# Reading the interface between a minibinder and a betaproteobacterial transmembrane protein

The surface covered by the binder consisted of a loop with an exposed proline, the adjoining helix with its small side chains, and a neighbouring patch rich in arginine. It belonged to a transmembrane protein from Betaproteobacteria. Every structure and binding outcome described here was computed, and none was measured.

Target sequence: MKSNVSYLGAWLAAAGLAFALAFAAPNDSSVMGRLPAFMAQTLLRQPVTVPEGLPSDRTLALITFKRGQRADVESWIQGMNLRNDPSITWMRMPVLNDPGTLTGRSAVEDRLLQHYTADSERAKMVPVFTDRASFVRSAGLASTDQVYAVVVNRQGEVLARVEGQFDADKAQTLRETLRSQSF

Starting binder: MNFTKEEKIIIAELFREYAEYLKKNDIEAFKKLRDAIYYTYAYGDGDPELLELMFKAMIEVEAMQ

Computed backbone of the complex, before any changes:
Amino acid sequence: MKSNVSYLGAWLAAAGLAFALAFAAPNDSSVMGRLPAFMAQTLLRQPVTVPEGLPSDRTLALITFKRGQRADVESWIQGMNLRNDPSITWMRMPVLNDPGTLTGRSAVEDRLLQHYTADSERAKMVPVFTDRASFVRSAGLASTDQVYAVVVNRQGEVLARVEGQFDADKAQTLRETLRSQSF
Amino acid sequence: MNFTKEEKIIIAELFREYAEYLKKNDIEAFKKLRDAIYYTYAYGDGDPELLELMFKAMIEVEAMQ
Repeated sequence: MKSNVSYLGAWLAAAGLAFALAFAAPNDSSVMGRLPAFMAQTLLRQPVTVPEGLPSDRTLALITFKRGQRADVESWIQGMNLRNDPSITWMRMPVLNDPGTLTGRSAVEDRLLQHYTADSERAKMVPVFTDRASFVRSAGLASTDQVYAVVVNRQGEVLARVEGQFDADKAQTLRETLRSQSF
Repeated sequence: MNFTKEEKIIIAELFREYAEYLKKNDIEAFKKLRDAIYYTYAYGDGDPELLELMFKAMIEVEAMQ
């Protein structure tokens, strides 16, 4: 009789511990992913060490994987008025498969220079040659089939992430995150 | 247009032969083809398996003496 009560108490204690461990699980709301470390440069050959060398403690990175995604990036730039807002540090970040040779990287960069002819556009263009599958996993992205707008810090932490084309509600999330670190 | 794996292998082999032919007979056309493949590879446009096979073929052809 008393042994049955002891087993019930032990079972309830075990269930309570499992429940407490579930609530003690990490809160991932502040850790959505992390940009991997890499060396890149703008199309003006200005070096960018990611993440430590990012221009601001909160940088808006407009991440693409495919050429067909350029219109969605432009929708973010225009919708958030990024070209005319010096309070927002931002860049275009095409994340590209690394051809593994200088000839291959030069071929890609030459095509980008032909497409982006103004220095103001080139200064904001940071091509990244990397293992795209590893980048997608590390940054907490779902696929290469969308544009991503992310706010990232100098530790490489993704502080906010939205996908697709410009949306006013999504843009407000990005702006709140960008402002929360300004001091 | 979806190709089977076997069809993709055949296409990549034909592409390799064409790239070798251009490298020997029309170096300017070869360079244009090479740069187009490298650019397409970087963006991952199209079918991933076929593109990987064609990219690998181009790397090998470019390295030929």

The binder's second helix supplied most of the interface. Its Arg34, Asp35 and Tyr38 lay along target Thr103, Gly104 and Ala107, while Tyr39 reached target Arg67, Arg70, Val108 and Arg111. The backbones of Tyr41 and Ala42 hydrogen-bonded to target Asn97, and Tyr43 rested against target Lys66, Arg67 and Leu96. Further along the binder, Asp45 formed a salt bridge with Arg67, and Phe55 covered target Pro99. Throughout, cited residues numbered 65 or higher are the target's, and the rest are the binder's.

Each round modified the incumbent, the best design so far.

## Round 1: Y38E and Y43E

The binder with Y38E and Y43E was predicted to underperform the starting design by a wide margin. Two rings that had lain against the target became carboxylates, and no reliable pose emerged. Negative charge apparently could not replace aromatic packing, even near lysine and arginine.

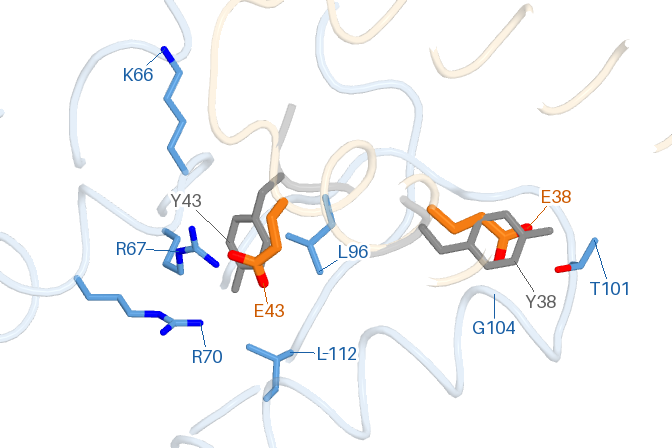
Y38E and Y43E, with old side chains gray and new ones orange, near target residues including Lys66, Arg67 and Gly104 in blue. Dashes in these pictures mark polar contacts in a single prediction; the discussion ignores those that don't recur across predictions.

## Round 2: Y38Q and Y43M

Against the incumbent, the Y38Q and Y43M variant was predicted to bind more weakly. These neutral, flexible replacements also left the binder's placement uncertain, suggesting that charge had not been the only problem with replacing the tyrosines.

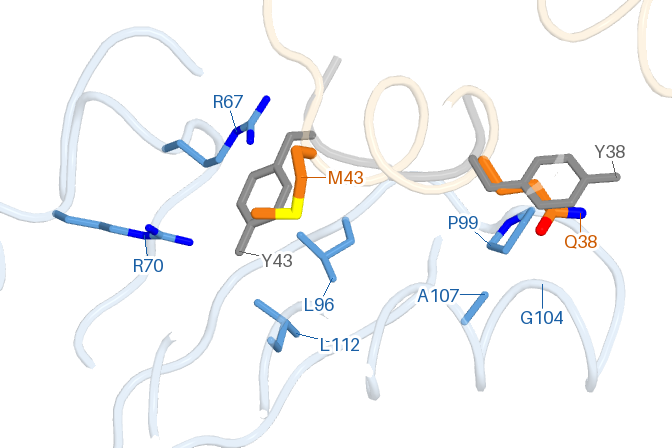
Y38Q and Y43M near target Arg67, Leu96, Pro99 and Gly104.

## Round 3: A42Y and I59Y

With A42Y and I59Y, affinity was expected to fall sharply. Ala42 had sat against Val108 while bonding backbone to backbone with Asn97, and Ile59, on the third helix, had only grazed Pro99 and Thr101. The variant could not be placed confidently. Crowding at position 42 was plausible, although the two substitutions were not separated.

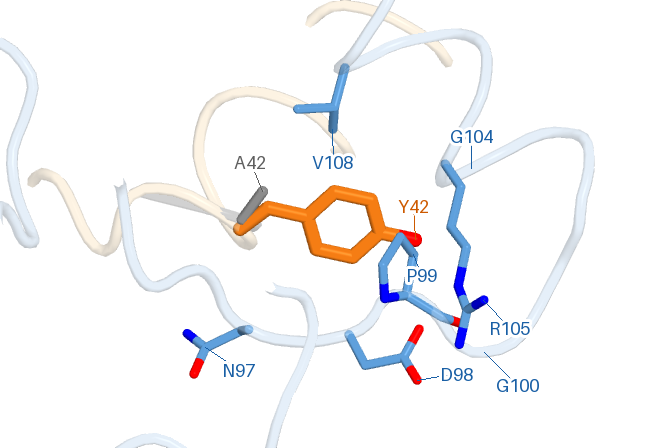
A42Y, laid onto the earlier pose, near target Asn97, Gly104 and Val108.

## Round 4: K31E and F55N

The short version for K31E and F55N was a prediction of much better binding. Phe55 had packed against Pro99, whereas Asn55 hydrogen-bonded to its backbone, as an amide donor can. Tyr38 gained contact with Pro99, Tyr41 with Asp98 and Ile59 with Thr101, while Ala42 left Val108.

Position 31 had no persistent target contact before or after. The contacts therefore pointed toward Asn55, but Glu31 might also have helped through its charge. Both substitutions were carried forward.

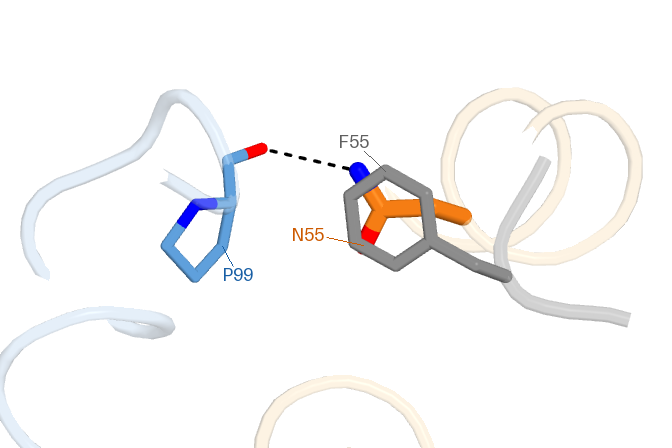
F55N beside target Pro99.

## Round 5: A42F and Y43L

Modelling suggested that A42F and Y43L left affinity far lower than before. Ala42 had bonded to Asn97, and Tyr43 had touched Phe65, Lys66, Arg67 and Leu96. No dependable pose remained. A ring at 42 may have obstructed the close backbone approach, though losing the ring at 43 could also have contributed.

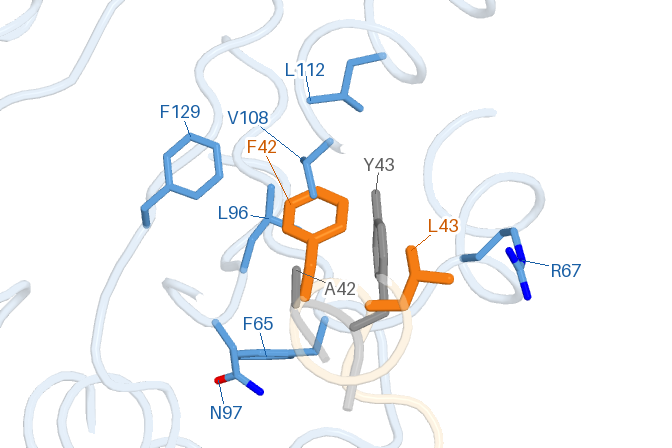
A42F and Y43L near target Phe65, Arg67, Asn97 and Val108.

## Round 6: Y43I and N55D

The binder with Y43I and N55D fell short of the incumbent in the prediction. Ile43 kept the backbone hydrogen bond to Arg132 but packed only against Arg67. Asp55 touched Pro99 without bonding to it, consistent with a carboxylate having no hydrogen to donate to a carbonyl. Either loss could have mattered.

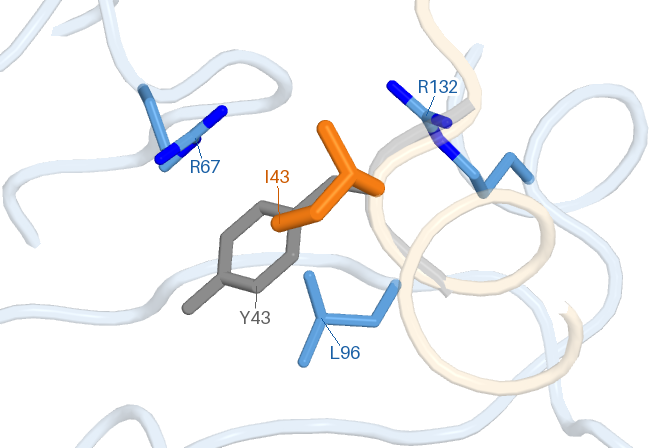
Y43I near target Arg67, Leu96 and Arg132, with the old binder laid onto the new pose.

## Round 7: G44K and I59L

Compared with the incumbent, the G44K and I59L variant was computed to bind far more weakly. In the binder's loop, Lys44 packed against Asn97 and Arg132, which glycine had only brushed, and Leu59 retained Thr101. These contacts did not explain the decline. The loop may have needed glycine's flexibility, or Arg132 may have repelled the lysine.

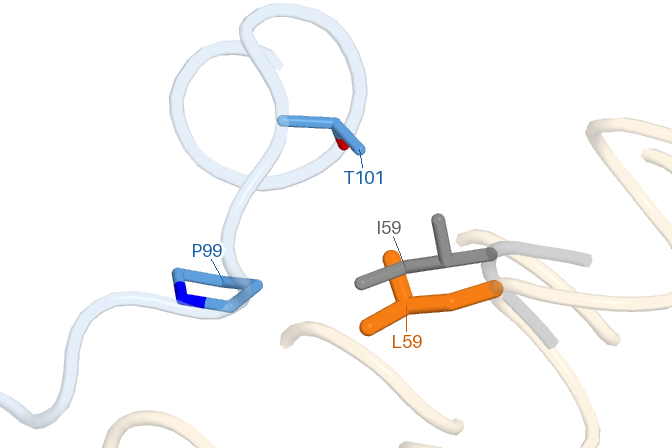
I59L beside target Pro99 and Thr101.

## Round 8: R34A

With R34A, affinity was expected to decrease. The long arginine side chain had reached Thr103, whereas alanine made no lasting contact. This single substitution suggested that the reach was useful.

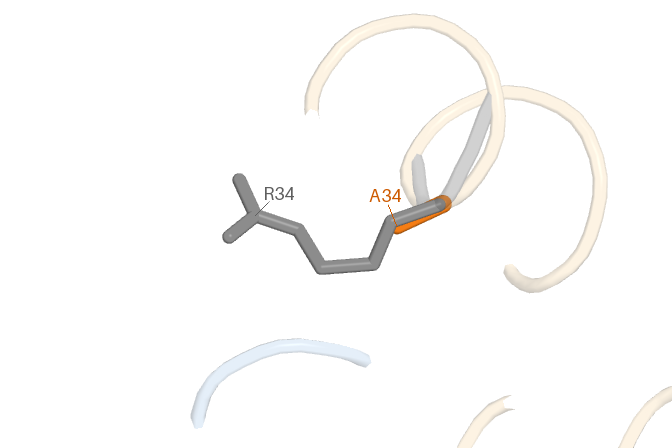
R34A, with the old binder laid onto the new pose and no target residue close enough to draw.

## Round 9: R34I

For R34I, the forecast was worse binding. Isoleucine only skimmed Thr103 and Ala107. Although Ala42 regained Val108, Asp35 lost Ala107, Tyr38 lost Thr103, and Glu62 lost its hydrogen bond to that threonine. Branched hydrophobic bulk seemed a poor substitute for arginine's length.

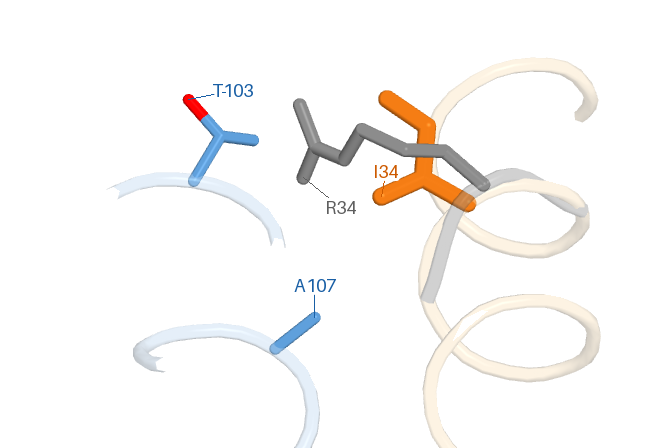
R34I near target Thr103 and Ala107, with the old binder laid onto the new pose.

## Round 10: Y38F and E62Y

The model indicated that Y38F and E62Y left affinity much lower. Phe38 still covered Pro99, Thr103 and Gly104, and Tyr62, on the third helix, both touched and hydrogen-bonded to Thr103 as glutamate had. The contacts offered no explanation. The missing hydroxyl at 38 and the altered size or charge at 62 remained candidates.

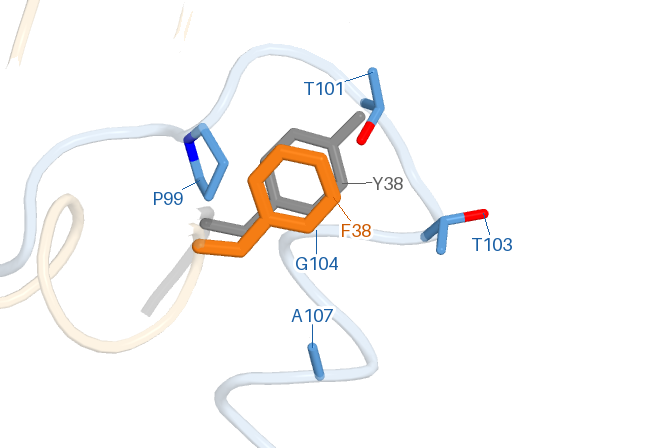
Y38F near target Pro99, Thr103 and Gly104.

## Round 11: E62T

The binder with E62T was predicted to underperform the incumbent. Threonine, probably too short, lost both the packing and the hydrogen bond with Thr103. Contacts gained between Tyr39 and Arg70 and between Ala42 and Val108 apparently did not compensate.

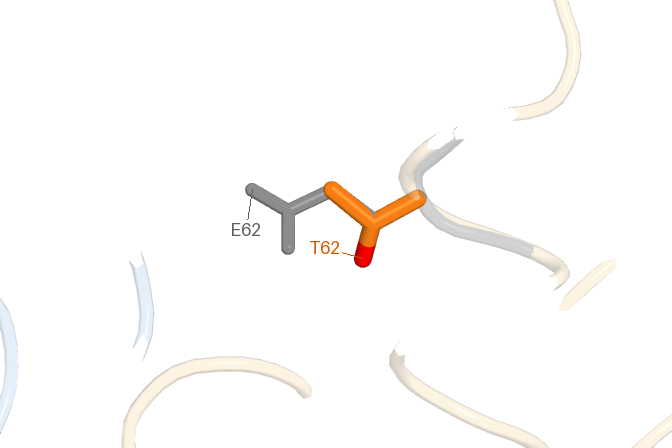
E62T, with the old binder laid onto the new pose and no target residue near enough to show.

## Round 12: Y39L

Set against the incumbent, the Y39L variant was predicted to bind more tightly. Leucine kept the tyrosine's contacts with Val108 and Arg111 but gave up Arg67, and the pose shifted. A compact aliphatic group may have fitted better against valine and the hydrocarbon stem of arginine. Y39L was carried forward alongside K31E and F55N.

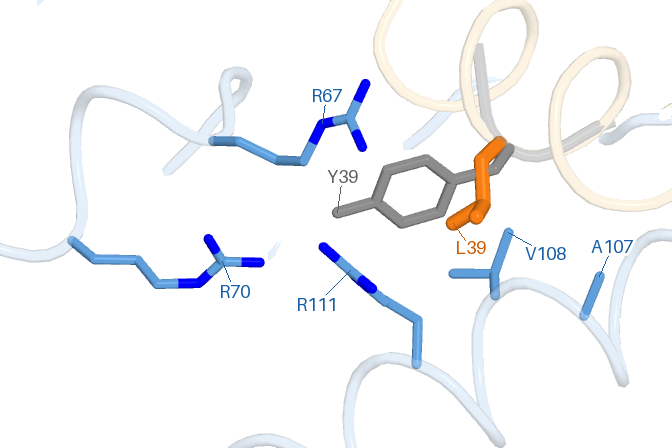
Y39L near target Arg67, Val108 and Arg111.

## Round 13: Y38Q and Y43M

With Y38Q and Y43M applied to the new incumbent, affinity was expected to drop steeply. Gln38 retained Pro99 and Gly104 but lost Thr103. Met43 kept Arg67, exchanged Lys66 and Leu96 for Val108 and Leu112, and lost the backbone bond to Arg132.

The binder moved, also losing the Arg34 contact and Glu62 hydrogen bond with Thr103, and the Tyr41 contact with Asp98. One or both tyrosines thus seemed to hold the wider interface in register.

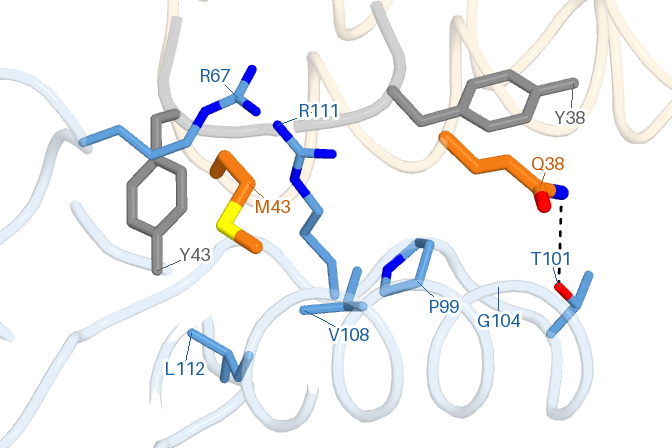
Y38Q and Y43M near target Arg67, Pro99, Val108 and Leu112.

## Round 14: Y43L

In brief, Y43L gave worse predicted binding. Leucine preserved the Arg67 contact and the backbone bond to Arg132, but lost Lys66 and Leu96. With position 43 isolated, the inference was firmer: hydrophobicity alone did not replace a broad ring spanning this patch.

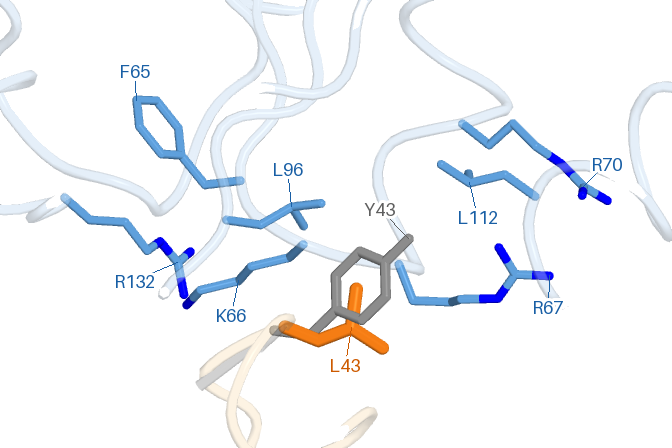
Y43L near target Lys66, Arg67, Leu96 and Arg132.

## Round 15: N55E

Modelling suggested that N55E left affinity lower than before. Glutamate lay against Pro99 without the backbone hydrogen bond, and Tyr38 lost its own contact with that proline. Like phenylalanine and aspartate, glutamate lacked a side-chain donor, which supported that role for asparagine.

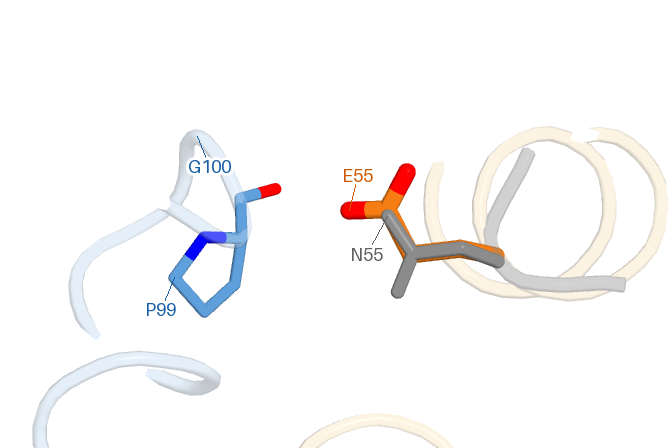
N55E beside target Pro99 and Gly100.

## Round 16: Y43T and E62L

The binder with Y43T and E62L was predicted to trail far behind the incumbent. The substitutions removed the ring that had spanned Lys66, Arg67 and Leu96 and the carboxylate that had bonded to Thr103. No trustworthy pose resulted, perhaps because separate anchors were disturbed together.

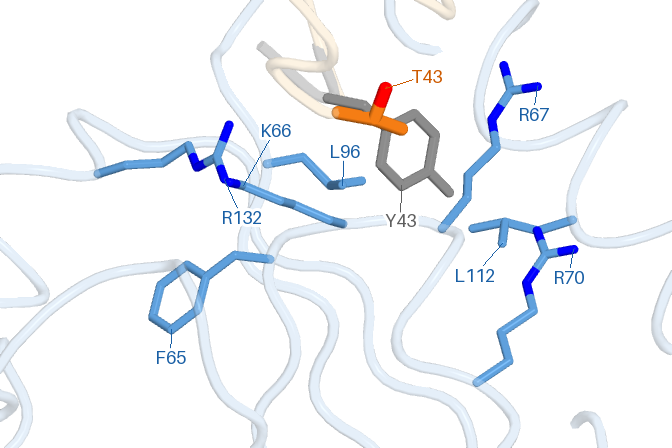
Y43T near target Lys66, Arg67, Leu96 and Arg132.

## What the target wanted from a binder

The best design carried K31E, Y39L and F55N. Its interface was modelled with confidence, and it was predicted to bind far better than the starting design.

Final binder: MNFTKEEKIIIAELFREYAEYLKKNDIEAFEKLRDAIYLTYAYGDGDPELLELMNKAMIEVEAMQ

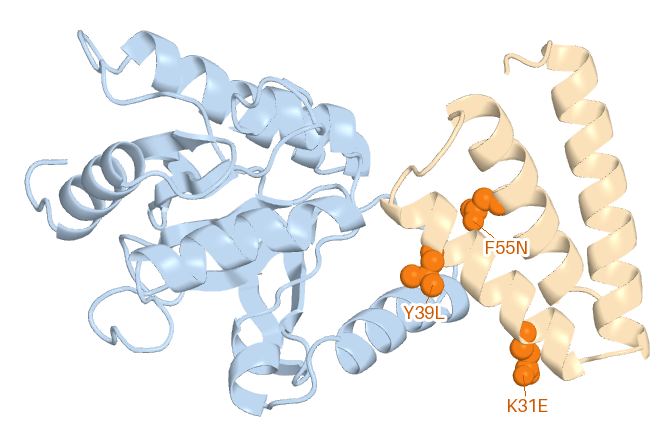
The final complex, with the target pale blue, the binder pale orange and the side chains changed by K31E, Y39L and F55N as orange spheres.

On the binder's second helix, the predictions favored a broad ring at 43 against target Lys66, Arg67 and Leu96, and a compact leucine at 39 against Val108 and Arg111. They favored long polar side chains, Arg34 and Glu62, around target Thr103, and an asparagine donor at 55 for the backbone of Pro99. Tyr38 appeared worth keeping, although it was never changed alone. The backbone bonds to Asn97 and the Asp45 salt bridge persisted, but their value, like that of Glu31, was not isolated.

The predictions disfavored shortening 34 or 62, removing the ring at 43, and placing an acid at 55. On the weaker evidence of paired substitutions, they also favored keeping Ala42 and Gly44 small and avoiding bulky replacements there.